The target was bacterial replication initiator protein A, possibly a single domain of it.

Target sequence: GLERALYRIARKHAGMQRGGWTCRVEVLRDKTGSDAQPKEFNRMLRRVIEADQHPDYAMGLTETTDKSPAVLFRLRGEAEALALAERMRAEEERRARFDAERKRAEEVDAHMDRLAGRS

Starting antibody Fv, numbered sequentially along each chain: VH: QVQLQQSGPGLVKPSQTLSLTCGISGDSVSNGGYLWNWLRQSPSRGLEWLGRTYRVSTWINDYAVSMKSRITINPDTSRNQFSLQLNSVTPEDTAVYYCARYPIPAIDEPEDYSVVWGRGTLVTVSS VL: QSVLTQPPSASGTPGQRVTISCSGSSSNIGSNDVNWYQQVPGKPPKLLIYYDNKRASGVSDRFSGSKSGTSASLAISGLQSEDEADYYCEAGDSSTNEDVFGGGTKLTVL

Predicted structure:
């Protein structure tokens, strides 16, 4: 999908420097091989950028010097990579807690159904 | 044309905070195509990069490893400027300080690559 | 101490070709583009070369840049008295996310 294609592009140009490197959105659409309309592509692109989950690369919406929409690609620094890892671990813990609570709720419901003579 | 105008005191006492401001005309500090840098220069150390701020979805700061514990760079979009604060200065922080606008490299980028420098501000750290 | 290593001085006579070296590592010059600056006393640096070998607008074709491995070089042909200045190399560093400079080279035209 789009996310994987964007990270492939980022890896190809890794090591370009001084805060990262940019590519115009219209050029990215061509480079990713997307046949989506511009509005749909832009929506998908924003979702990938906001997710911000790749361990090595960060992306951000920006603009070129002539004000065309662009994406900034950069390598994460060591401290940033550690912070991302902590955020991802916290998110996994929250999801696991939510799933455990849901599972407990299902077990209570099943128990209540047995007490009421259903099943 | 883009111009950078620096301001701030030229004399700071040891242990105090050095504060400088770089005003921008002809461009916006929020322009995502550019990095907004502070540097300094002394006869003994030459040119040193201190750090930068730049606008993507959020503001990003990168600081020199040697400076991280003492430095803060802040953009001010309402005044169209960015500032440098360097805490706990010593005489070794005496230098000419520069702000500079660097382009972010672009893989599909046009021809016009330029770096714009402020005039420099001599800051002396002395009792 | 500067991250990139330059000779502290260089010299030549009018008309000669002079080169100034800049040595770094795989994390900076080896994987990042090099800029070169000229600085005349009392003025801020002036960009000469960017992207290793591209001349900035208005810069004479007597100036050229090159890179091999972890080393970069600035060459000045047809040396002139106004070339007497300090010269700095600069590159990003991918391991620290810093921008690093050489110690500078004072060029004297004899």
């Amino acid at each position: 999908g789009l996310e994987r294609a964007l990270y492939r592009i980022a890896r190809k140009h890794a090591g370009m420097q001084r805060g990262g490197w940019t590519c115009r959105v219209e050029v990215l659409r061509d480079k990713t091989g997307s046949d989506a309309q511009p509005k749909e592509f832009n929506r998908m692109l924003r979702r990938v950028i906001e997710a911000d989950q790749h361990p090595d690369y960060a992306m951000g919406l920006t603009e070129t010097t002539d004000k065309s929409p662009a994406v900034l690609f950069r390598l994460r620094g060591e401290a940033e990579a550690l912070a991302l890892a902590e955020r991802m671990r916290a998110e996994e813990e929250r999801r696991a807690r939510f799933d455990a609570e849901r599972k407990r709720a299902e077990e209570v419901d099943a128990h209540m159904d047995r007490l009421a003579g259903r099943s | 044309q883009v111009q950078l105008q620096q301001s701030g005191p030229g004399l700071v006492k040891p242990s105090q905070t050095l504060s400088l401001t770089c005003g921008i005309s002809g461009d916006s500090v929020s322009n995502g195509g550019y990095l907004w840098n502070w540097l300094r220069q002394s006869p003994s150390r030459g040119l040193e990069w201190l750090g930068r701020t730049y606008r993507v979805s959020t503001w990003i700061n990168d600081y020199a490893v040697s400076m991280k514990s003492r430095i803060t760079i802040n953009p001010d979009t309402s005044r169209n400027q960015f500032s440098l604060q360097l805490n706990s200065v010593t005489p070794e922080d005496t230098a000419v300080y520069y702000c500079a606008r660097y382009p972010i490299p672009a893989i599909d980028e046009p021809e016009d690559y330029s770096v714009v420098w402020g005039r420099g501000t001599l800051v002396t750290v002395s009792s | 101490q500067s991250v990139l290593t330059q000779p502290p001085s260089a010299s030549g006579t009018p008309g000669q070709r002079v080169t100034i070296s800049c040595s770094g590592s795989s994390s900076n010059i080896g994987s990042n583009d090099v800029n070169w600056y000229q600085q005349v006393p009392g003025k801020p640096p002036k960009l000469l070369i960017y992207y290793d070998n591209k001349r900035a607008s208005g810069v004479s074709d007597r100036f050229s840049g090159s890179k091999s491995g972890t080393s970069a070089s600035l060459a000045i042909s047809g040396l002139q008295s106004e070339d007497e200045a300090d010269y700095y190399c600069e590159a990003g560093d991918s391991s620290t996310n810093e921008d690093v400079f050489g110690g500078g080279t004072k060029l004297t035209v004899l």

All structures and binding changes here are computer predictions rather than experimental observations.

## Mutant 1

VH T58S left predicted binding essentially unchanged. The change removed a methyl group in CDR-H2, where neither threonine nor serine made lasting contact with the target. The backbone hydrogen bond between VH Gly33 and target Glu63 disappeared at no evident cost, and the starting design remained the incumbent.

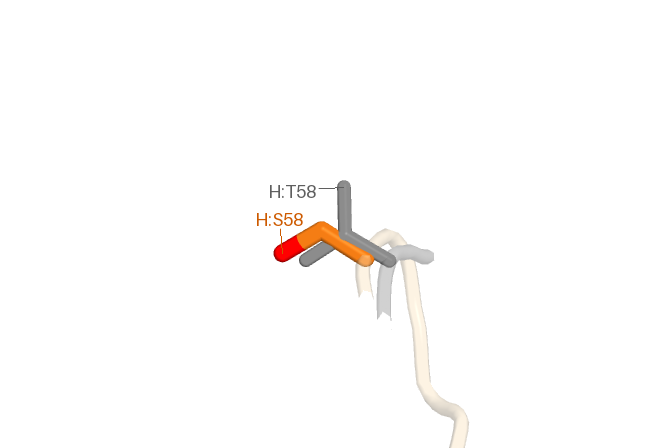
VH T58S, with the old side chain gray and the new one orange; target residues, blue in other close-ups, are too distant to appear. Dashes in these pictures mark polar contacts in a single prediction; the description keeps to bonds found in a majority of the models.

## Mutant 2

VH A106Q + P110E came out level in the prediction and was not kept. In CDR-H3, Ala106 had only grazed target Thr22, whereas the longer glutamine reached target Thr64. VH position 110 had no stable contact with either side chain, and VH Ile107 lost its packing against target Lys31.

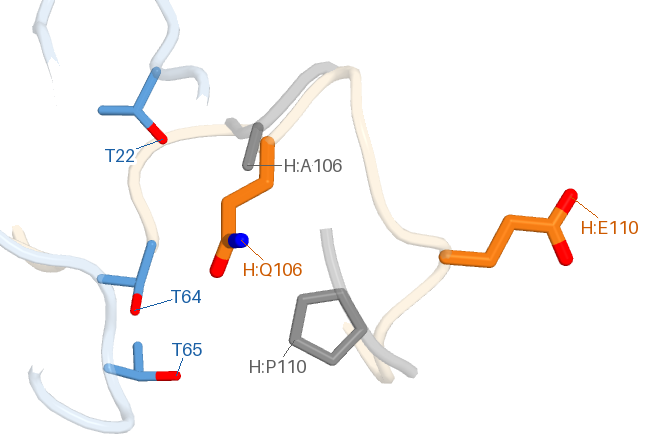
VH A106Q + P110E, with target Thr22, Thr64 and Thr65.

## Mutant 3

VH L35F + P105S was predicted to diminish binding sharply. VH Leu35 had rested against target Arg18, while VH Pro105 had contacted target Gln17 and shared a backbone hydrogen bond with Thr22. The mutant could not be placed reliably. Phenylalanine may have crowded Arg18, or losing proline may have loosened CDR-H3.

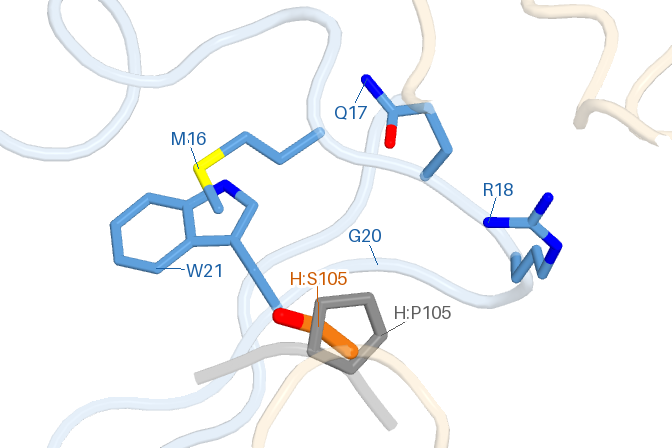
VH P105S laid onto the incumbent's pose, with target Gln17, Arg18 and Trp21.

## Mutant 4

With VH R55H + VL S31Y + VL N35Q, predicted binding was reduced. All the original residues had made only glancing contact: VH Arg55 with target Thr62, VL Ser31 with target Gly15 and Met16, and VL Asn35 with target Arg18. No dependable complex emerged, and those faint contacts did not explain the loss.

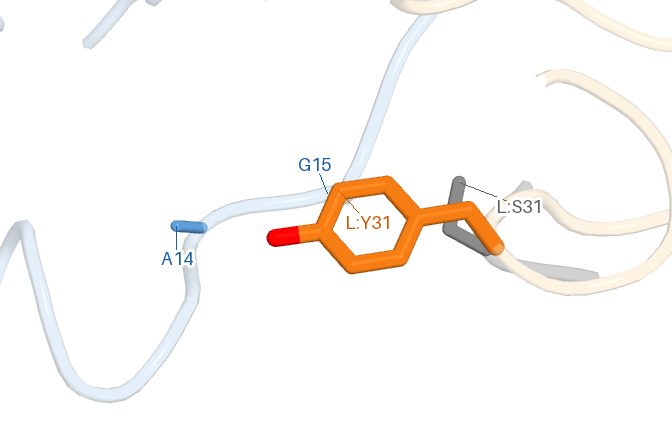
VL S31Y superimposed on the incumbent's pose, beside target Ala14 and Gly15.

## Mutant 5

VH L35M + VH Y54K + VL N32G finished about even with the incumbent in the prediction. VH Met35 preserved the packing against target Arg18 and added Gly19. Replacing a loosely engaged tyrosine, VH Lys54 hydrogen-bonded to the target's Gly19 backbone and lay against Leu72. However, VL Gly32 gave up the contact with target Gln17, and VH Ile107 lost target Lys31. Gains and losses may have cancelled, and the incumbent stayed.

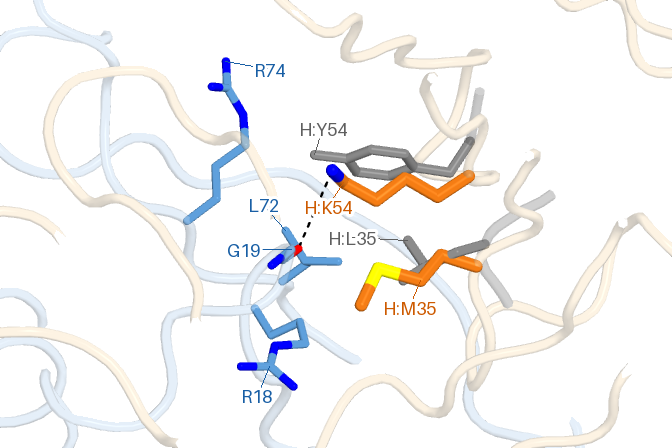
VH L35M + Y54K, with target Arg18, Gly19, Leu72 and Arg74.

## Mutant 6

VH A106F + VL N35R + VL S94F came out behind in the prediction. The original residues had just brushed target Thr22, Arg18 and Gly15, respectively. Every replacement was larger, and VL Arg35 would have brought positive charge near target Arg18. Crowding or repulsion was therefore plausible, but the modelled placement was too uncertain to show either.

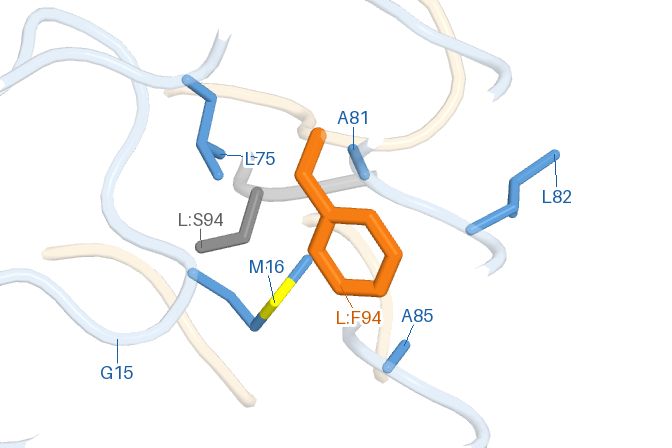
VL S94F, with target residues including Gly15, Met16 and Leu75.

## Mutant 7

For VH D108V + VL D33E, predicted binding was greatly reduced. VH Asp108 had packed against target Arg24, formed a salt bridge with it and hydrogen-bonded to its backbone. A valine side chain can supply neither polar interaction. VL Asp33 had bonded to target Arg18 through its own backbone, an arrangement the longer glutamate might have disturbed. Without a trustworthy complex, either change could have been responsible.

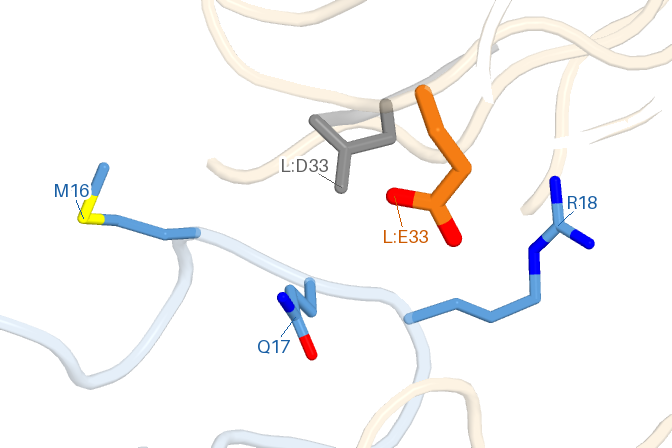
VL D33E, with target Met16, Gln17 and Arg18.

## Mutant 8

VH Y54F was predicted to boost binding and became the incumbent. In CDR-H2, Tyr54 had only skimmed target Gly19, Leu72 and Arg74. Phenylalanine settled against Gly19 and Arg74, and VH framework residue Asp62 gained a salt bridge to that same arginine. As the sole change, removal of the hydroxyl earned the credit, probably because it let the ring sit closer to the target.

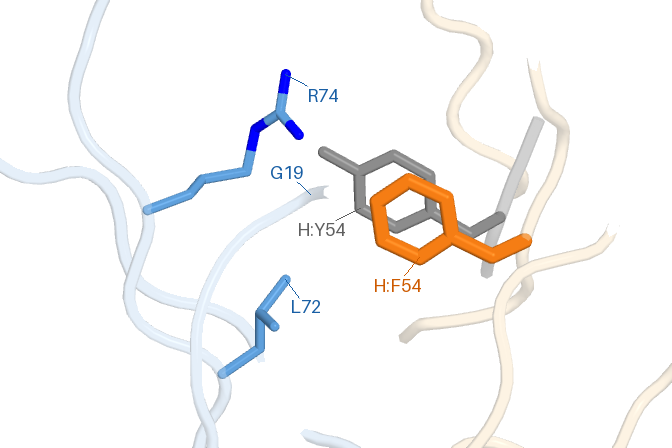
VH Y54F, with target Gly19, Leu72 and Arg74.

## Mutant 9

VH I107T + VL S31A + VL E90Y fell behind the incumbent in the prediction. The smaller, more polar VH Thr107 retained target His13, Trp21 and the backbone bond with Thr22, but lost Cys23 and Lys31. VL Tyr90 forfeited the glutamate's salt bridge and backbone hydrogen bond to target Arg18, while VL position 31 remained marginal. VH Phe54 and Tyr102 also lost target Gly19 and Arg18, respectively. Thinner packing and the missing charge pair were both likely contributors.

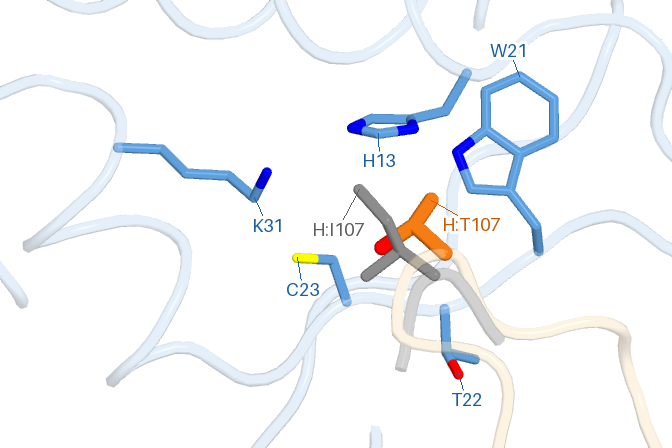
VH I107T, with target His13, Trp21, Thr22, Cys23 and Lys31.

## Mutant 10

With VH G33A + A106Q, predicted binding was improved, and both changes were carried forward. In CDR-H1, Ala33 traded glycine's backbone bond with target Glu63 for packing against Thr64 and Thr65. VH Gln106 again reached target Thr64. Elsewhere, VH Val56 picked up target Thr62, and the backbones of VH Pro105 and VL Ser31 gained hydrogen bonds to target Thr22 and Gln17, respectively. Since A106Q had brought no gain alongside P110E, the alanine or the pairing may have mattered, but neither change was tested alone.

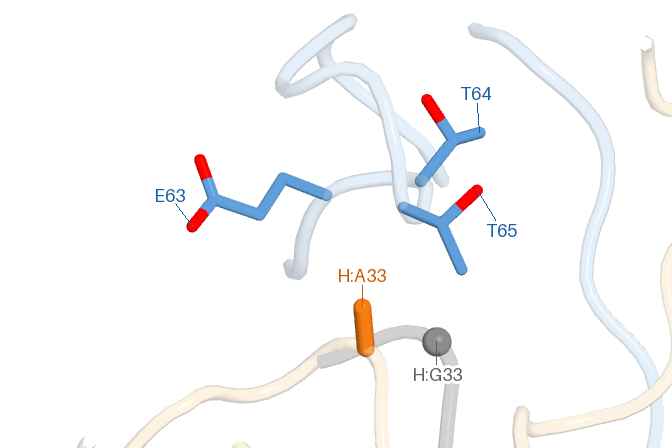
VH G33A, with target Glu63, Thr64 and Thr65.

## Mutant 11

VH R55K + VL N32S + VL S95R made no appreciable difference to predicted binding and was set aside. VL Asn32 had hydrogen-bonded to the target backbone at Met16 and Gln17, which the shorter serine only grazed. VL Ser31 and Asp33 lost their bonds to target Gln17, and VH Arg52 lost target Arg18. A new salt bridge from VL Asp33 to that arginine may have compensated. VH Lys55 and VL Arg95 made little or no contact.

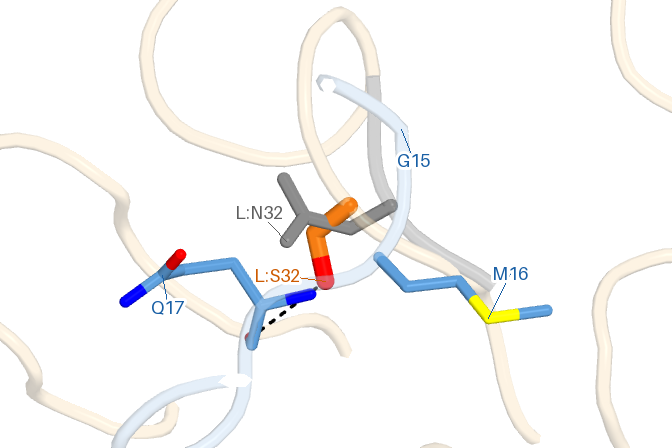
VL N32S, with target Gly15, Met16 and Gln17.

## Mutant 12

VH F54Y + VH V56A + VL N35K came out far behind in the prediction. The reversion undid the favorable change beside target Gly19 and Arg74. Alanine shortened a VH side chain that had covered target Gly60, Thr62 and Leu72, and lysine put positive charge where VL Asn35 had rested against target Arg18. Each could have hurt, although no reliable binding arrangement was available to check.

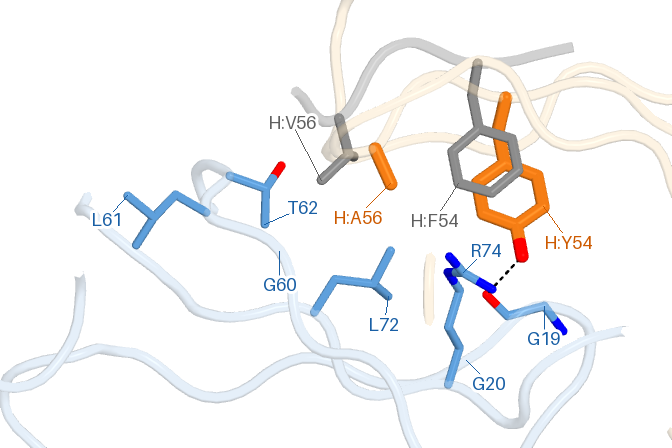
VH F54Y + V56A, with target residues including Gly19, Gly60, Thr62, Leu72 and Arg74.

## Mutant 13

VH R55K + D108E + E109K came out ahead in the prediction and became the incumbent. VH Glu108 kept the hydrogen bond to the target's Arg24 backbone and the packing against Arg24 and Val27, but lacked aspartate's salt bridge and Cys23 contact. VH Asp112 gained a hydrogen bond to target Thr65, while VH Pro105 lost its extra bond to target Thr22. VH positions 55 and 109 had no persistent contact before or after. The contacts did not clearly account for the gain, and no single change could be credited.

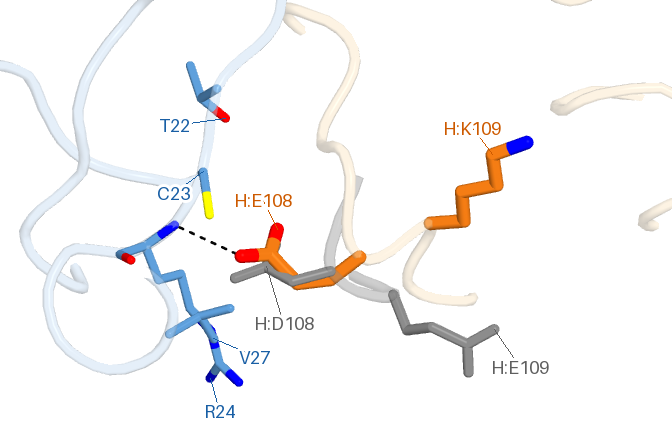
VH D108E + E109K, with target Thr22, Cys23, Arg24 and Val27.

## Mutant 14

VH I104R + VL N97S was predicted to diminish binding severely. VH Ile104 had nestled against target Trp21, Thr22 and Leu72. Arginine lost the tryptophan, although VH Pro105 picked it up. VL Ser97 dropped the asparagine's contact with target Met16, and VH Val56 and VL Asn35 lost target Thr62 and Arg18, respectively. A charged side chain probably suited the hydrophobic patch poorly, but the VL change may also have contributed.

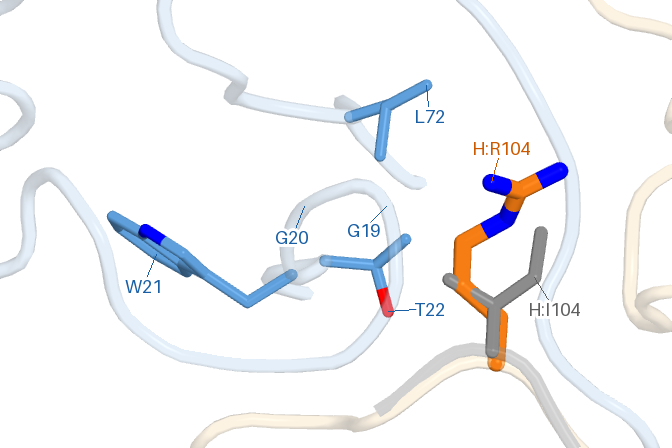
VH I104R, with target residues including Trp21, Thr22 and Leu72.

## Mutant 15

After VH L35Q + VH Q106I + VL N97G, predicted binding was reduced. VH Gln35 exchanged leucine's packing against target Arg18 for a hydrogen bond to its backbone. VH Ile106 and VL Gly97 barely reached the former partners of those positions, target Thr64 and Met16. VH Phe54 and Glu108 also stopped packing against target Gly19 and Arg24, respectively. Added hydrogen bonding apparently could not offset the looser fit.

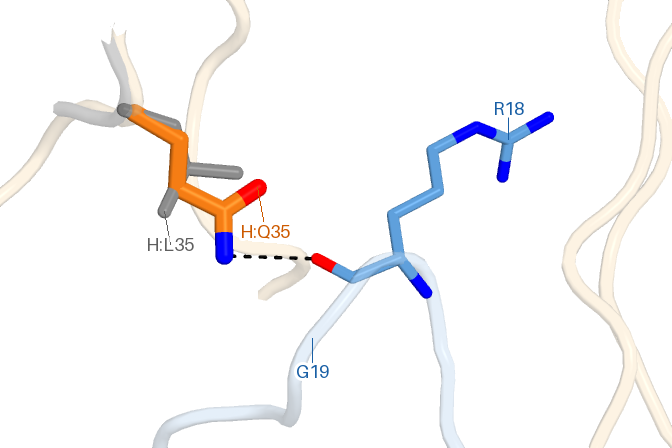
VH L35Q, with target Arg18 and Gly19.

## Mutant 16

VH Q106L ended up behind the incumbent in the prediction. Leucine still contacted target Thr64 and added Thr22, to which VH Pro105 regained a hydrogen bond. Farther along CDR-H3, however, Glu108 lost its packing and hydrogen bond with target Arg24, and Asp112 lost its bond to target Thr65. Glutamine may have suited these polar threonines better, holding the loop in a shape that served its neighbors.

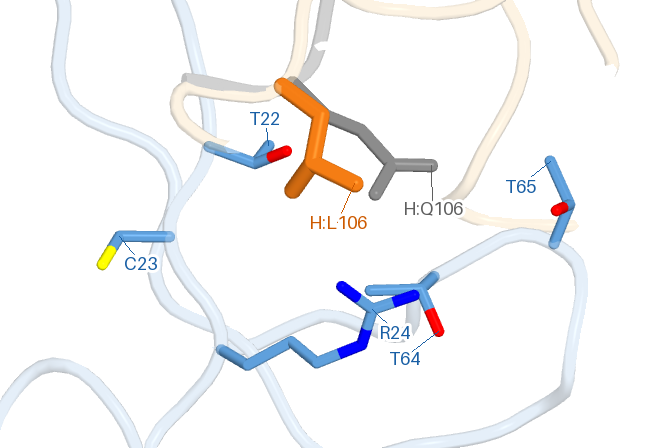
VH Q106L, with target Thr22, Cys23, Arg24, Thr64 and Thr65.

## The final design and the target's preferences

The best design was mutant 13, which came out far ahead of the start in the prediction. It carried VH G33A + Y54F + R55K + A106Q + D108E + E109K with VL unchanged, and its interface was modelled confidently.

Final sequence: VH: QVQLQQSGPGLVKPSQTLSLTCGISGDSVSNGAYLWNWLRQSPSRGLEWLGRTFKVSTWINDYAVSMKSRITINPDTSRNQFSLQLNSVTPEDTAVYYCARYPIPQIEKPEDYSVVWGRGTLVTVSS VL: QSVLTQPPSASGTPGQRVTISCSGSSSNIGSNDVNWYQQVPGKPPKLLIYYDNKRASGVSDRFSGSKSGTSASLAISGLQSEDEADYYCEAGDSSTNEDVFGGGTKLTVL

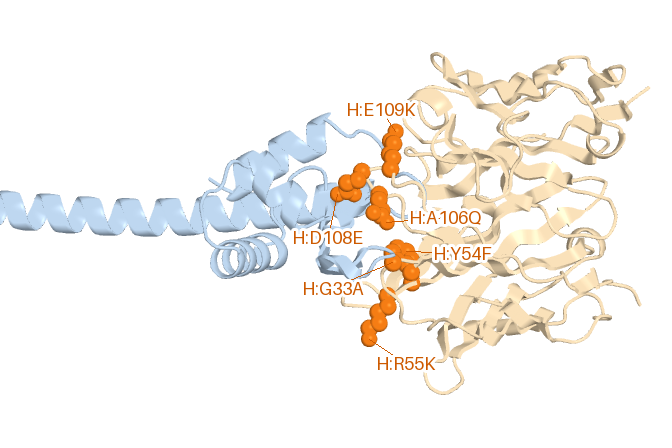
The final complex, with the target pale blue, the binder pale orange and side chains that differ from the start as orange spheres.

The predictions favored a CDR-H3 with hydrophobic side chains around target Trp21, supplied by VH Ile104 and Ile107, and backbone bonds from VH Pro105 and Ile107 to target Thr22. At VH 106, glutamine beat leucine in a direct comparison. The leading designs kept an acidic residue at VH 108 that could bond to the target's Arg24 backbone, though the salt bridge appeared dispensable.

In CDR-H2, the clearest preference was phenylalanine over tyrosine at VH 54. Nearby, VH Val56 covered target Leu72, and VH Ile60 and Asp62 met target Arg74 with packing and opposite charge. In CDR-H1, a small Ala33 and the ring of Tyr34 lay against target Thr65.

Target Arg18 drew on both chains, with packing from VH Leu35, Arg52 and Tyr102 and acidic neighbors in VL Glu90 and Asp99. Small polar residues at VL 31, 32, 94 and 97 lined the adjoining target loop from Gly15 to Gln17, although VL 32 tolerated substitution.

The predictions argued against larger or positive residues at VL 35, loss of the acid at VL 90 or VH 108, and charged or polar replacements at VH 104, 105 and 107. Phenylalanine or glutamine at VH 35 and shorter side chains at VH 56 or VL 97 also accompanied reduced predicted binding. These warnings all came from combined changes, so they were less certain than the single-change results at VH 54 and 106.